# Mutating a nanobody against a GNAT family acetyltransferase

The target is a GNAT family acetyltransferase from Eubacteriales, possibly a single domain of it: MVKREDLYGIAYYKKAVYYGSTKPDLRFRIAWNKKDDTLEAAVWKEPYCYDVTPEEEIERKVFSANDEGLCQITDWINEKAN

The starting nanobody, numbered sequentially along its chain: QVQLVESGGGSVQPGESLRLSCQASGRPSSLKFMAWYRQAPGKQRELVARISSSDVTLYGDSAWGRFTISRDNTRNTVYLQMTSLNVEDTAVYYCNGIKLSYDDYYYYEEYWGRGTQVTVSS

Predicted starting complex, target first:
């Protein structure tokens, strides 16, 4: 289960793209969209990394680029990890 | 009260693999996060990988897809398995540990190892 403290603060995501994983087999990517000032979270299942996972296997959702958005991302990741 | 000691650095050729180890001593079970950072000459220190006490991992952009962080609690050791190394991976790699008070990321103690050199050259 991912907690908010397991993610970086918003300033980190405005500097670089970050990837992570949680049990049992969920991988995720969080990236800032500068044009829209939003965060895009992507999730997919093992075994492949983001770049080689088929697009139809990646689920994406857009959130506000702030701490509330990161809290919502943690909830969404945990929902998808089940 | 936590000491971190890195090992496993060395010189390798592009395309090769290397595994770094970070052994924690003192009270390592108190750490919420353990991480690998790296710093190349003339560059800012950057996150490579982090693992939480709940096994949630985060990876920096440069490490994703090639590097894997893992933990062996019986040895109090965190590993960084690096594959497909290239010359841009040349850096000093540092182990980092963070102890949170009361699950409050505003109040923490930070521990650093001395670093281990990784050199990738043809």
């Amino acid at each position: 289960m991912v907690k908010r403290e397991d993610l970086y603060g918003i300033a980190y995501y405005k500097k670089a793209v970050y990837y992570g994983s949680t049990k049992p087999d969920l991988r995720f990517r969080i990236a800032w969209n500068k044009k829209d000032d939003t965060l895009e979270a992507a999730v997919w299942k093992e075994p492949y990394c983001y770049d080689v996972t088929p697009e139809e296997e990646i689920e994406r959702k857009v959130f506000s680029a702030n701490d509330e958005g990161l809290c919502q991302i943690t909830d969404w990741i945990n929902e998808k990890a089940n | 009260q936590v000491q971190l000691v890195e090992s496993g650095g060395g010189s390798v050729q592009p395309g090769e693999s290397l595994r770094l180890s970070c052994q924690a001593s003192g009270r390592p079970s108190s750490l919420k996060f353990m991480a690998w950072y790296r710093q190349a000459p003339g560059k800012q220190r950057e996150l490579v990988a982090r693992i939480s006490s709940s096994d949630v991992t985060l990876y920096g952009d440069s490490a994703w897809g090639r590097f894997t962080i893992s933990r062996d609690n019986t040895r109090n050791t965190v590993y960084l398995q690096m594959t497909s190394l290239n010359v841009e991976d040349t850096a000093v790699y540092y182990c980092n540990g963070i102890k949170l008070s009361y699950d409050d990321y505003y109040y923490y103690e930070e521990y650093w190892g001395r670093g281990t050199q990784v050199t990738v050259s043809s």

Every structure and binding outcome here is a computed prediction, and none has been measured.

## CDR2 and the target's N-terminal region

The first candidate, S54N+T57E, increases predicted affinity. The starting nanobody has no reliable docked position, but this one settles into place. In CDR2, Asn54 hydrogen bonds to target Asp6, while Glu57 pairs backbone to backbone with Ser21 on a target strand and also hydrogen bonds to it another way. Longer polar side chains may reach these partners more easily, though neither mutation is tested alone. This becomes the reference.

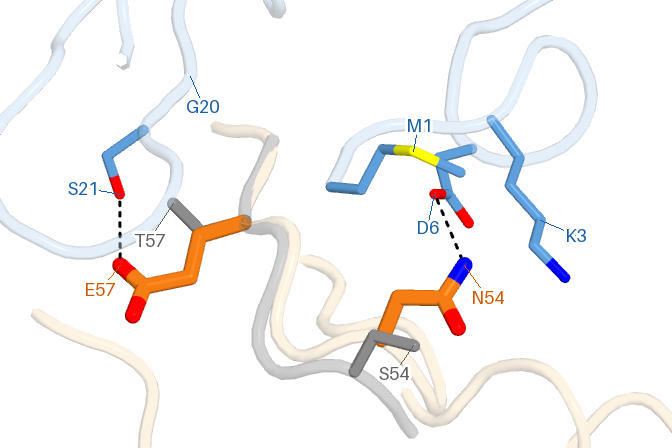
S54N+T57E near target Lys3, Asp6 and Ser21, with old side chains in gray, new ones in orange and target residues in blue. Dashes in these pictures mark polar contacts in a single prediction; the discussion ignores those that don't recur across predictions.

With R50W, predicted affinity decreases sharply. Arg50 in CDR2 donates a hydrogen bond to the backbone of target Asp6, and with tryptophan there the model cannot place the binder reliably. A rigid ring probably cannot reproduce the reach of arginine's flexible, charged side chain.

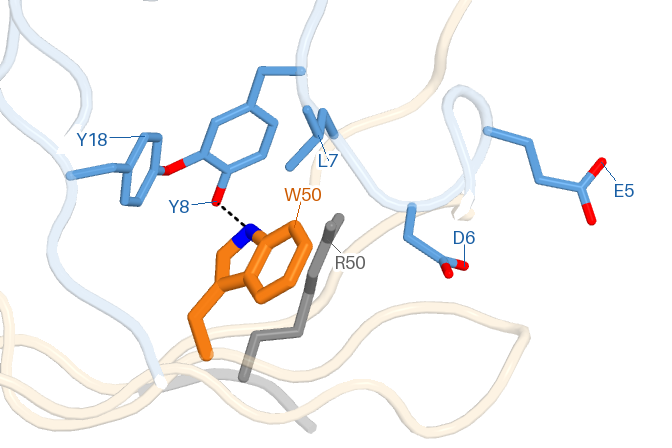
R50W with target Asp6, Leu7 and Tyr8.

N54Y+L58N is expected to hurt badly. In the reference, Asn54 bonds to target Asp6, and Leu58, also in CDR2, rests against target Leu7, Tyr8 and Phe28. The candidate has no dependable pose. It enlarges a small polar residue and puts an amide against a hydrophobic patch, and either could be responsible.

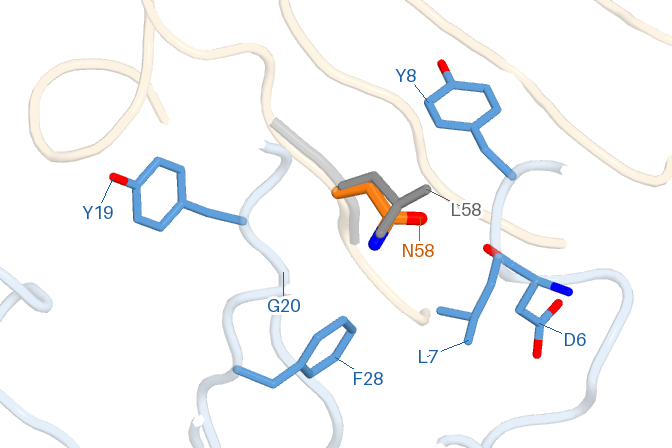
L58N near target Leu7, Tyr8 and Phe28, with the variant laid onto the earlier design's pose.

V56D brings a large decrease in predicted affinity. Binder Val56 normally nestles against target Val2 and Asp6, and the mutant's docking becomes uncertain. Aspartate takes away a nonpolar surface and would put a negative charge beside Asp6, a likely source of repulsion.

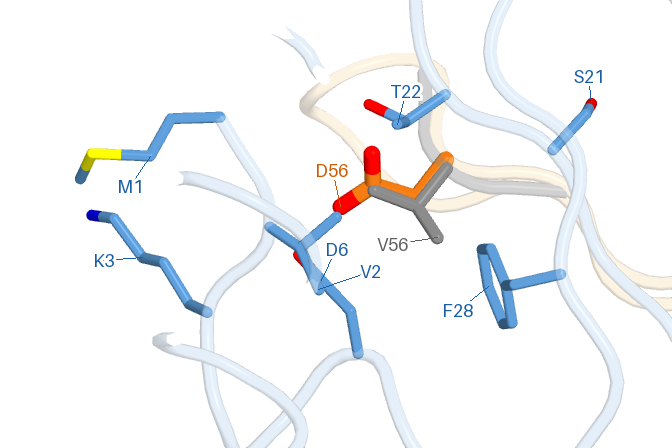
V56D near target Val2 and Asp6, with the variant laid onto the earlier design's pose.

## The loops around Glu5 and Asp6

F33W+Y105L is expected to hurt. Phe33 in CDR1 lies against target Asp6, and Tyr105 in CDR3 against Glu5, both in a target helix. After the swap, no trustworthy pose emerges. The larger tryptophan may crowd the helix, or leucine may cover it less well than tyrosine.

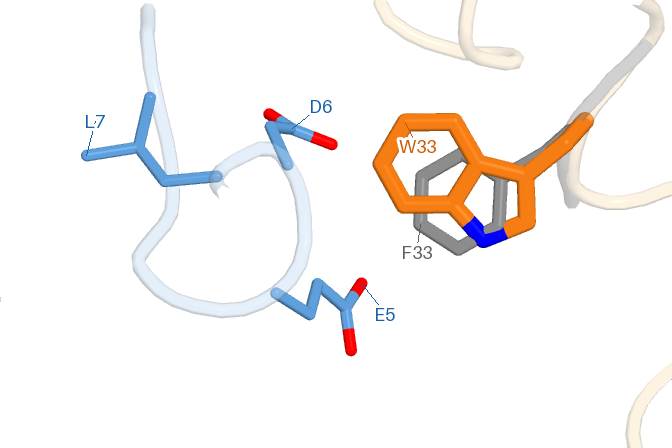
F33W with target Glu5, Asp6 and Leu7.

Predicted affinity increases with K32Y. Lys32 in CDR1 touches target Glu5 and forms salt bridges with Glu5 and Asp6. Tyrosine gives up that charge pairing but packs against both residues and hydrogen bonds to Asp6, while Leu100 in CDR3 gains contact with Glu5. Exposed salt bridges compete with water, so a broad ring with a hydroxyl may be worth more here. K32Y joins the reference.

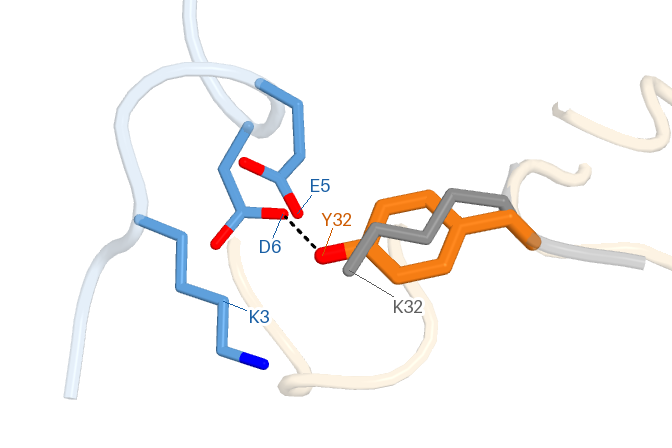
K32Y with target Lys3, Glu5 and Asp6.

S52R is expected to hurt considerably. Ser52 in CDR2 hydrogen bonds to target Asp6, and the arginine version finds no convincing placement. Although its charge complements aspartate, arginine is probably too large for a spot already surrounded by other binder side chains.

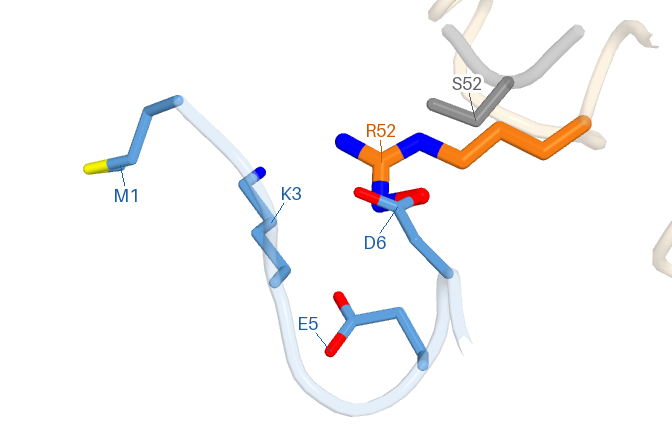
S52R with target Lys3, Glu5 and Asp6.

For N54W+L58F, predicted affinity decreases steeply. The reference uses Asn54 to bond to target Asp6 and Leu58 to cover Leu7, Tyr8 and Phe28, whereas this candidate cannot be docked with any certainty. Phenylalanine keeps position 58 hydrophobic, but both replacements add rigid bulk that the site may be unable to accommodate.

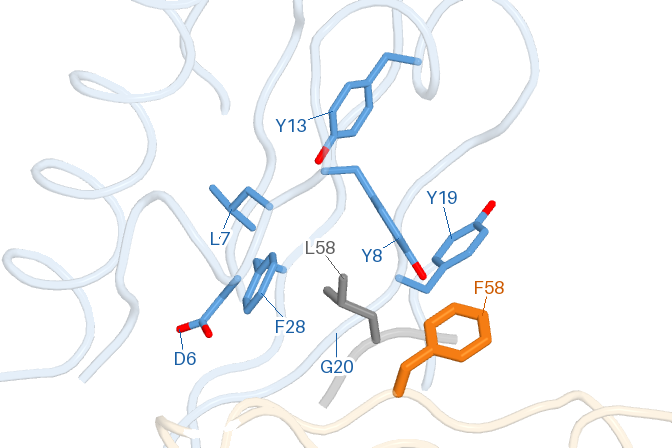
L58F with target Leu7, Tyr8 and Phe28.

Y32R+Y102L decreases predicted affinity. Arg32 behaves like the original lysine, touching target Glu5 and forming salt bridges with Glu5 and Asp6, and Leu100 loses its contact with Glu5. In CDR3, Leu102 cannot supply Tyr102's hydrogen bond to Glu5 and makes no lasting contact. The result agrees with a preference for tyrosine at 32, but the loss at 102 may contribute too.

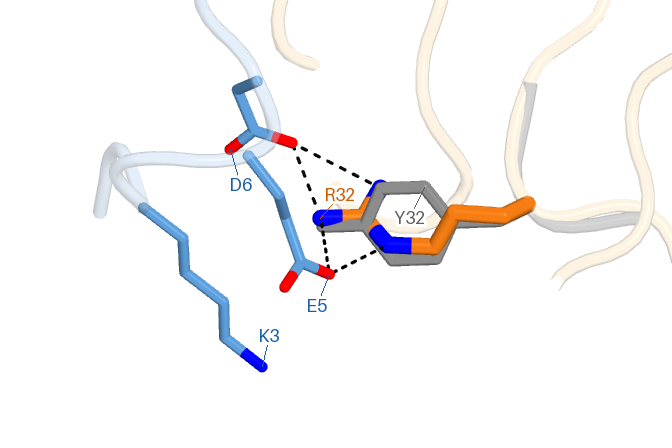
Y32R with target Lys3, Glu5 and Asp6.

## CDR2 along the target's strand

N54Q+Y59W is expected to hurt a great deal. Gln54 leans on target Lys3 instead of hydrogen bonding to Asp6. Trp59 keeps the backbone bond that Tyr59 makes with target Tyr19, yet the nearby packing shifts: binder Leu58 trades target Leu7 for Tyr18, and framework Leu47 loses Tyr8 and Tyr18. Glutamine may be too long for the Asp6 bond, or the bigger ring may nudge the interface out of place.

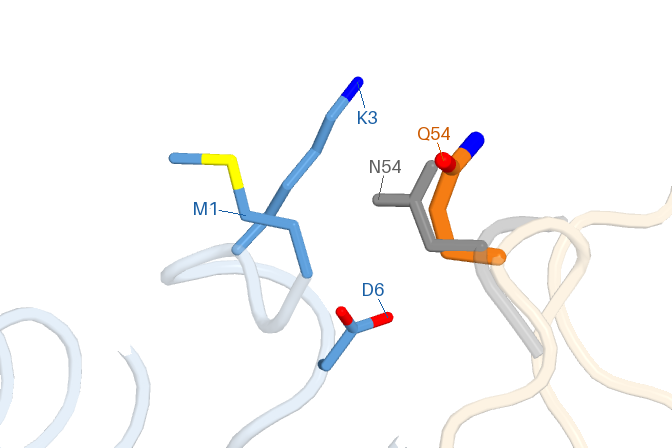
N54Q with target Met1, Lys3 and Asp6.

Predicted affinity decreases markedly with V56I+L58V. Val56's fit against target Val2 and Asp6, and Leu58's against Leu7, Tyr8 and Phe28, give way to an uncertain pose. Each side chain only gains or loses a carbon and stays hydrophobic, which suggests that exact shape matters in at least one of these spots.

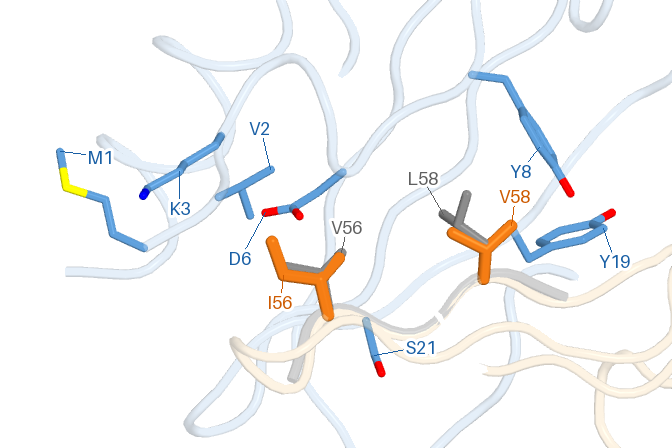
V56I+L58V near target Val2, Asp6 and Tyr8, with the variant laid onto the earlier design's pose.

L58M+Y102D also produces a large decrease in predicted affinity. Met58 still touches target Tyr8 and Phe28 but misses Leu7, which the branched leucine reaches. Asp102 loses tyrosine's hydrogen bond to target Glu5 and has no stable partner. Thinner packing and a new negative charge near an acidic helix are both plausible causes.

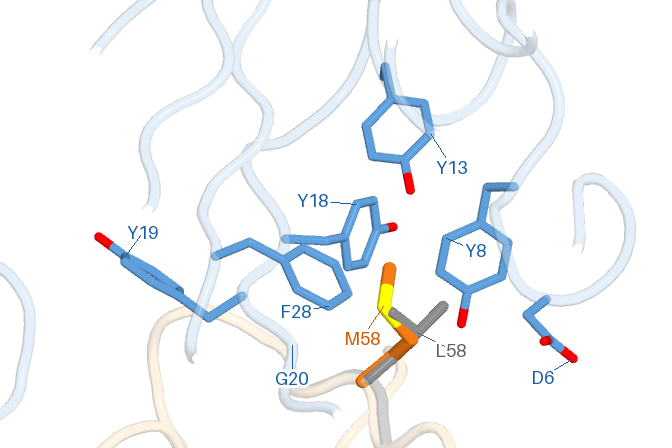
L58M with target Tyr8, Tyr18 and Phe28.

## CDR1 at the acidic helix

F33H leaves predicted affinity essentially unchanged. Where Phe33 packs against target Asp6, His33 hydrogen bonds to the backbone of Glu5, and framework Tyr37 picks up a hydrogen bond to target Tyr8. The new polar contacts seem to offset the lost packing. With no clear gain, the reference keeps Phe33.

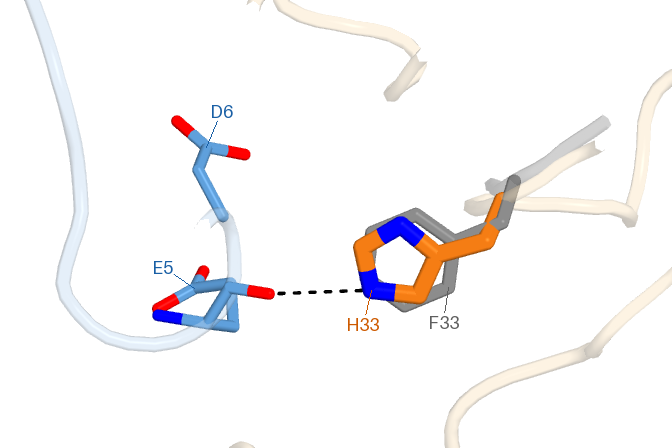
F33H with target Glu5 and Asp6.

## CDR2 around Tyr8, Tyr19 and Lys23

D55F+L58Q is expected to hurt severely. Binder Asp55 sits against target Lys23 and forms a salt bridge with it, which phenylalanine cannot do. Gln58 meanwhile would bring a polar group to the patch of target Leu7, Tyr8 and Phe28. The complex is no longer placed reliably, and the blame cannot be divided.

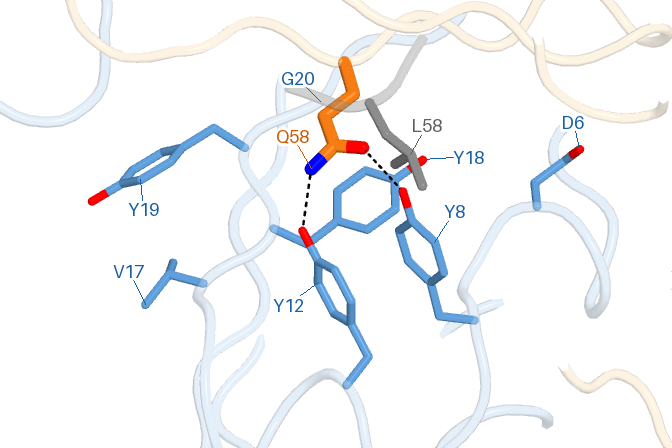
L58Q with target Tyr8, Tyr18 and Tyr19.

With L58F+Y59F, predicted affinity decreases greatly and the pose becomes doubtful. Binder Tyr59 bonds to target Tyr19 through its backbone, which phenylalanine could do equally well in principle. That makes Phe58 the likelier culprit, since its ring may not fit where leucine meets target Leu7, Tyr8 and Phe28. A role for the lost hydroxyl cannot be excluded.

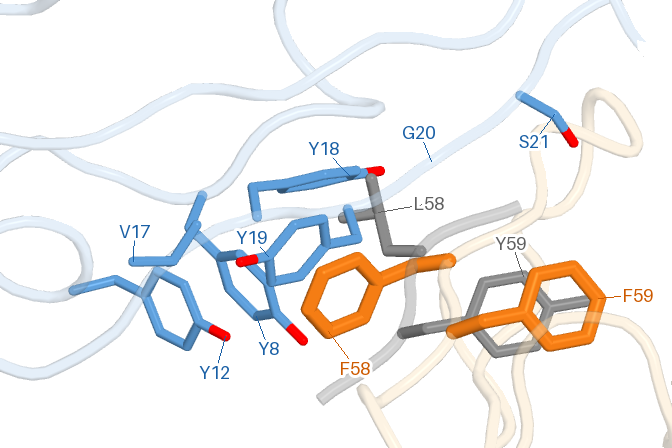
L58F+Y59F with target Tyr8, Tyr18 and Tyr19.

R50P is expected to hurt substantially. In the current reference, Arg50 both hydrogen bonds to the backbone of target Asp6 and lies against Tyr8. With proline, no clear binding arrangement remains. Like tryptophan, it probably cannot stand in for arginine's long hydrogen-bonding arm, and it may also distort the nanobody's backbone.

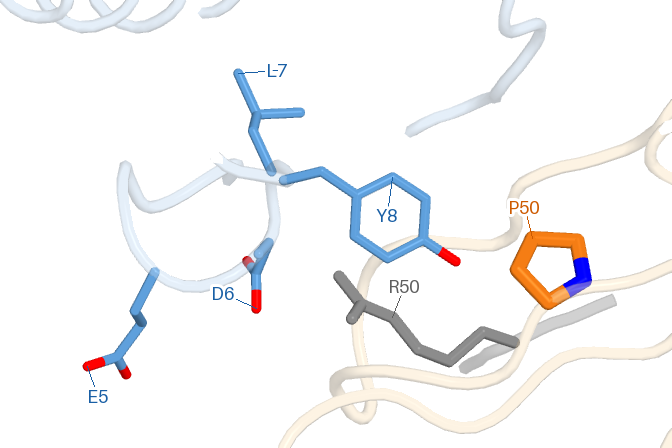
R50P with target Asp6, Leu7 and Tyr8.

## CDR3 opposite Glu5

D104N+Y105K gives a large increase in predicted affinity. Neither Asp104 nor Tyr105 holds a steady contact in the current reference. Asn104 now packs against target Glu5 and hydrogen bonds to it, while Lys105 has no consistent partner. Replacing an acid with an amide plausibly turns repulsion into a hydrogen bond, and lysine may help by making CDR3 less negative, but their effects are not separated. Both mutations enter the reference.

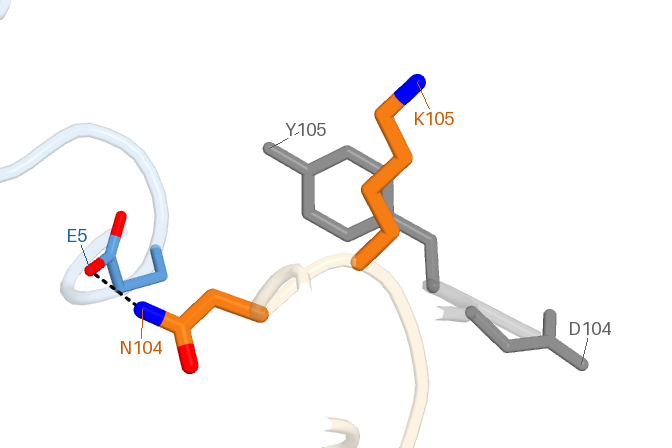
D104N+Y105K with target Glu5, with the old binder laid onto the new pose.

## What the target wants from a binder

The best design carries K32Y+S54N+T57E+D104N+Y105K, with a confidently modelled interface and much higher predicted affinity than the start.

Its sequence is: QVQLVESGGGSVQPGESLRLSCQASGRPSSLYFMAWYRQAPGKQRELVARISSNDVELYGDSAWGRFTISRDNTRNTVYLQMTSLNVEDTAVYYCNGIKLSYDNKYYYEEYWGRGTQVTVSS

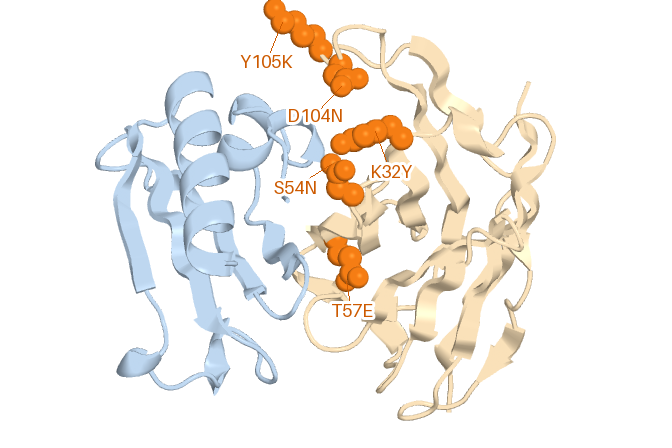
The whole final complex, with the target in pale blue, the binder in pale orange and side chains that differ from the start as orange spheres.

Around target Glu5 and Asp6, the predictions favor well-fitted hydrogen bond donors backed by packing. Binder Tyr32, Ser52 and Asn54 bond to Asp6, Arg50 reaches its backbone, and Asn104 and Leu100 meet Glu5. Position 33 accepts phenylalanine or histidine. Positive charge alone is not enough, since tyrosine is preferred to lysine at 32 and arginine fares poorly at 52.

For packing, they favor binder Val56 against target Val2 and Asp6, and Leu58 against Leu7, Tyr8 and Phe28. Every candidate that replaces Leu58 fares far worse, although each carries a second mutation. Binder Glu57 and Tyr59 pair their backbones with target Ser21 and Tyr19, and Asp55 supplies an acid for Lys23. The framework contributes too, with Leu47 on target Tyr8 and Tyr18, and Trp64 on Tyr19, Arg27, Trp44 and Cys49, though neither position is varied.

The predictions argue against replacing Arg50, adding bulk at 52 or placing an acid at 56. More tentatively, because the evidence comes from paired mutations, they also discourage enlarging Asn54, reshaping Leu58 and leaving negative charge in CDR3 where it faces target Glu5.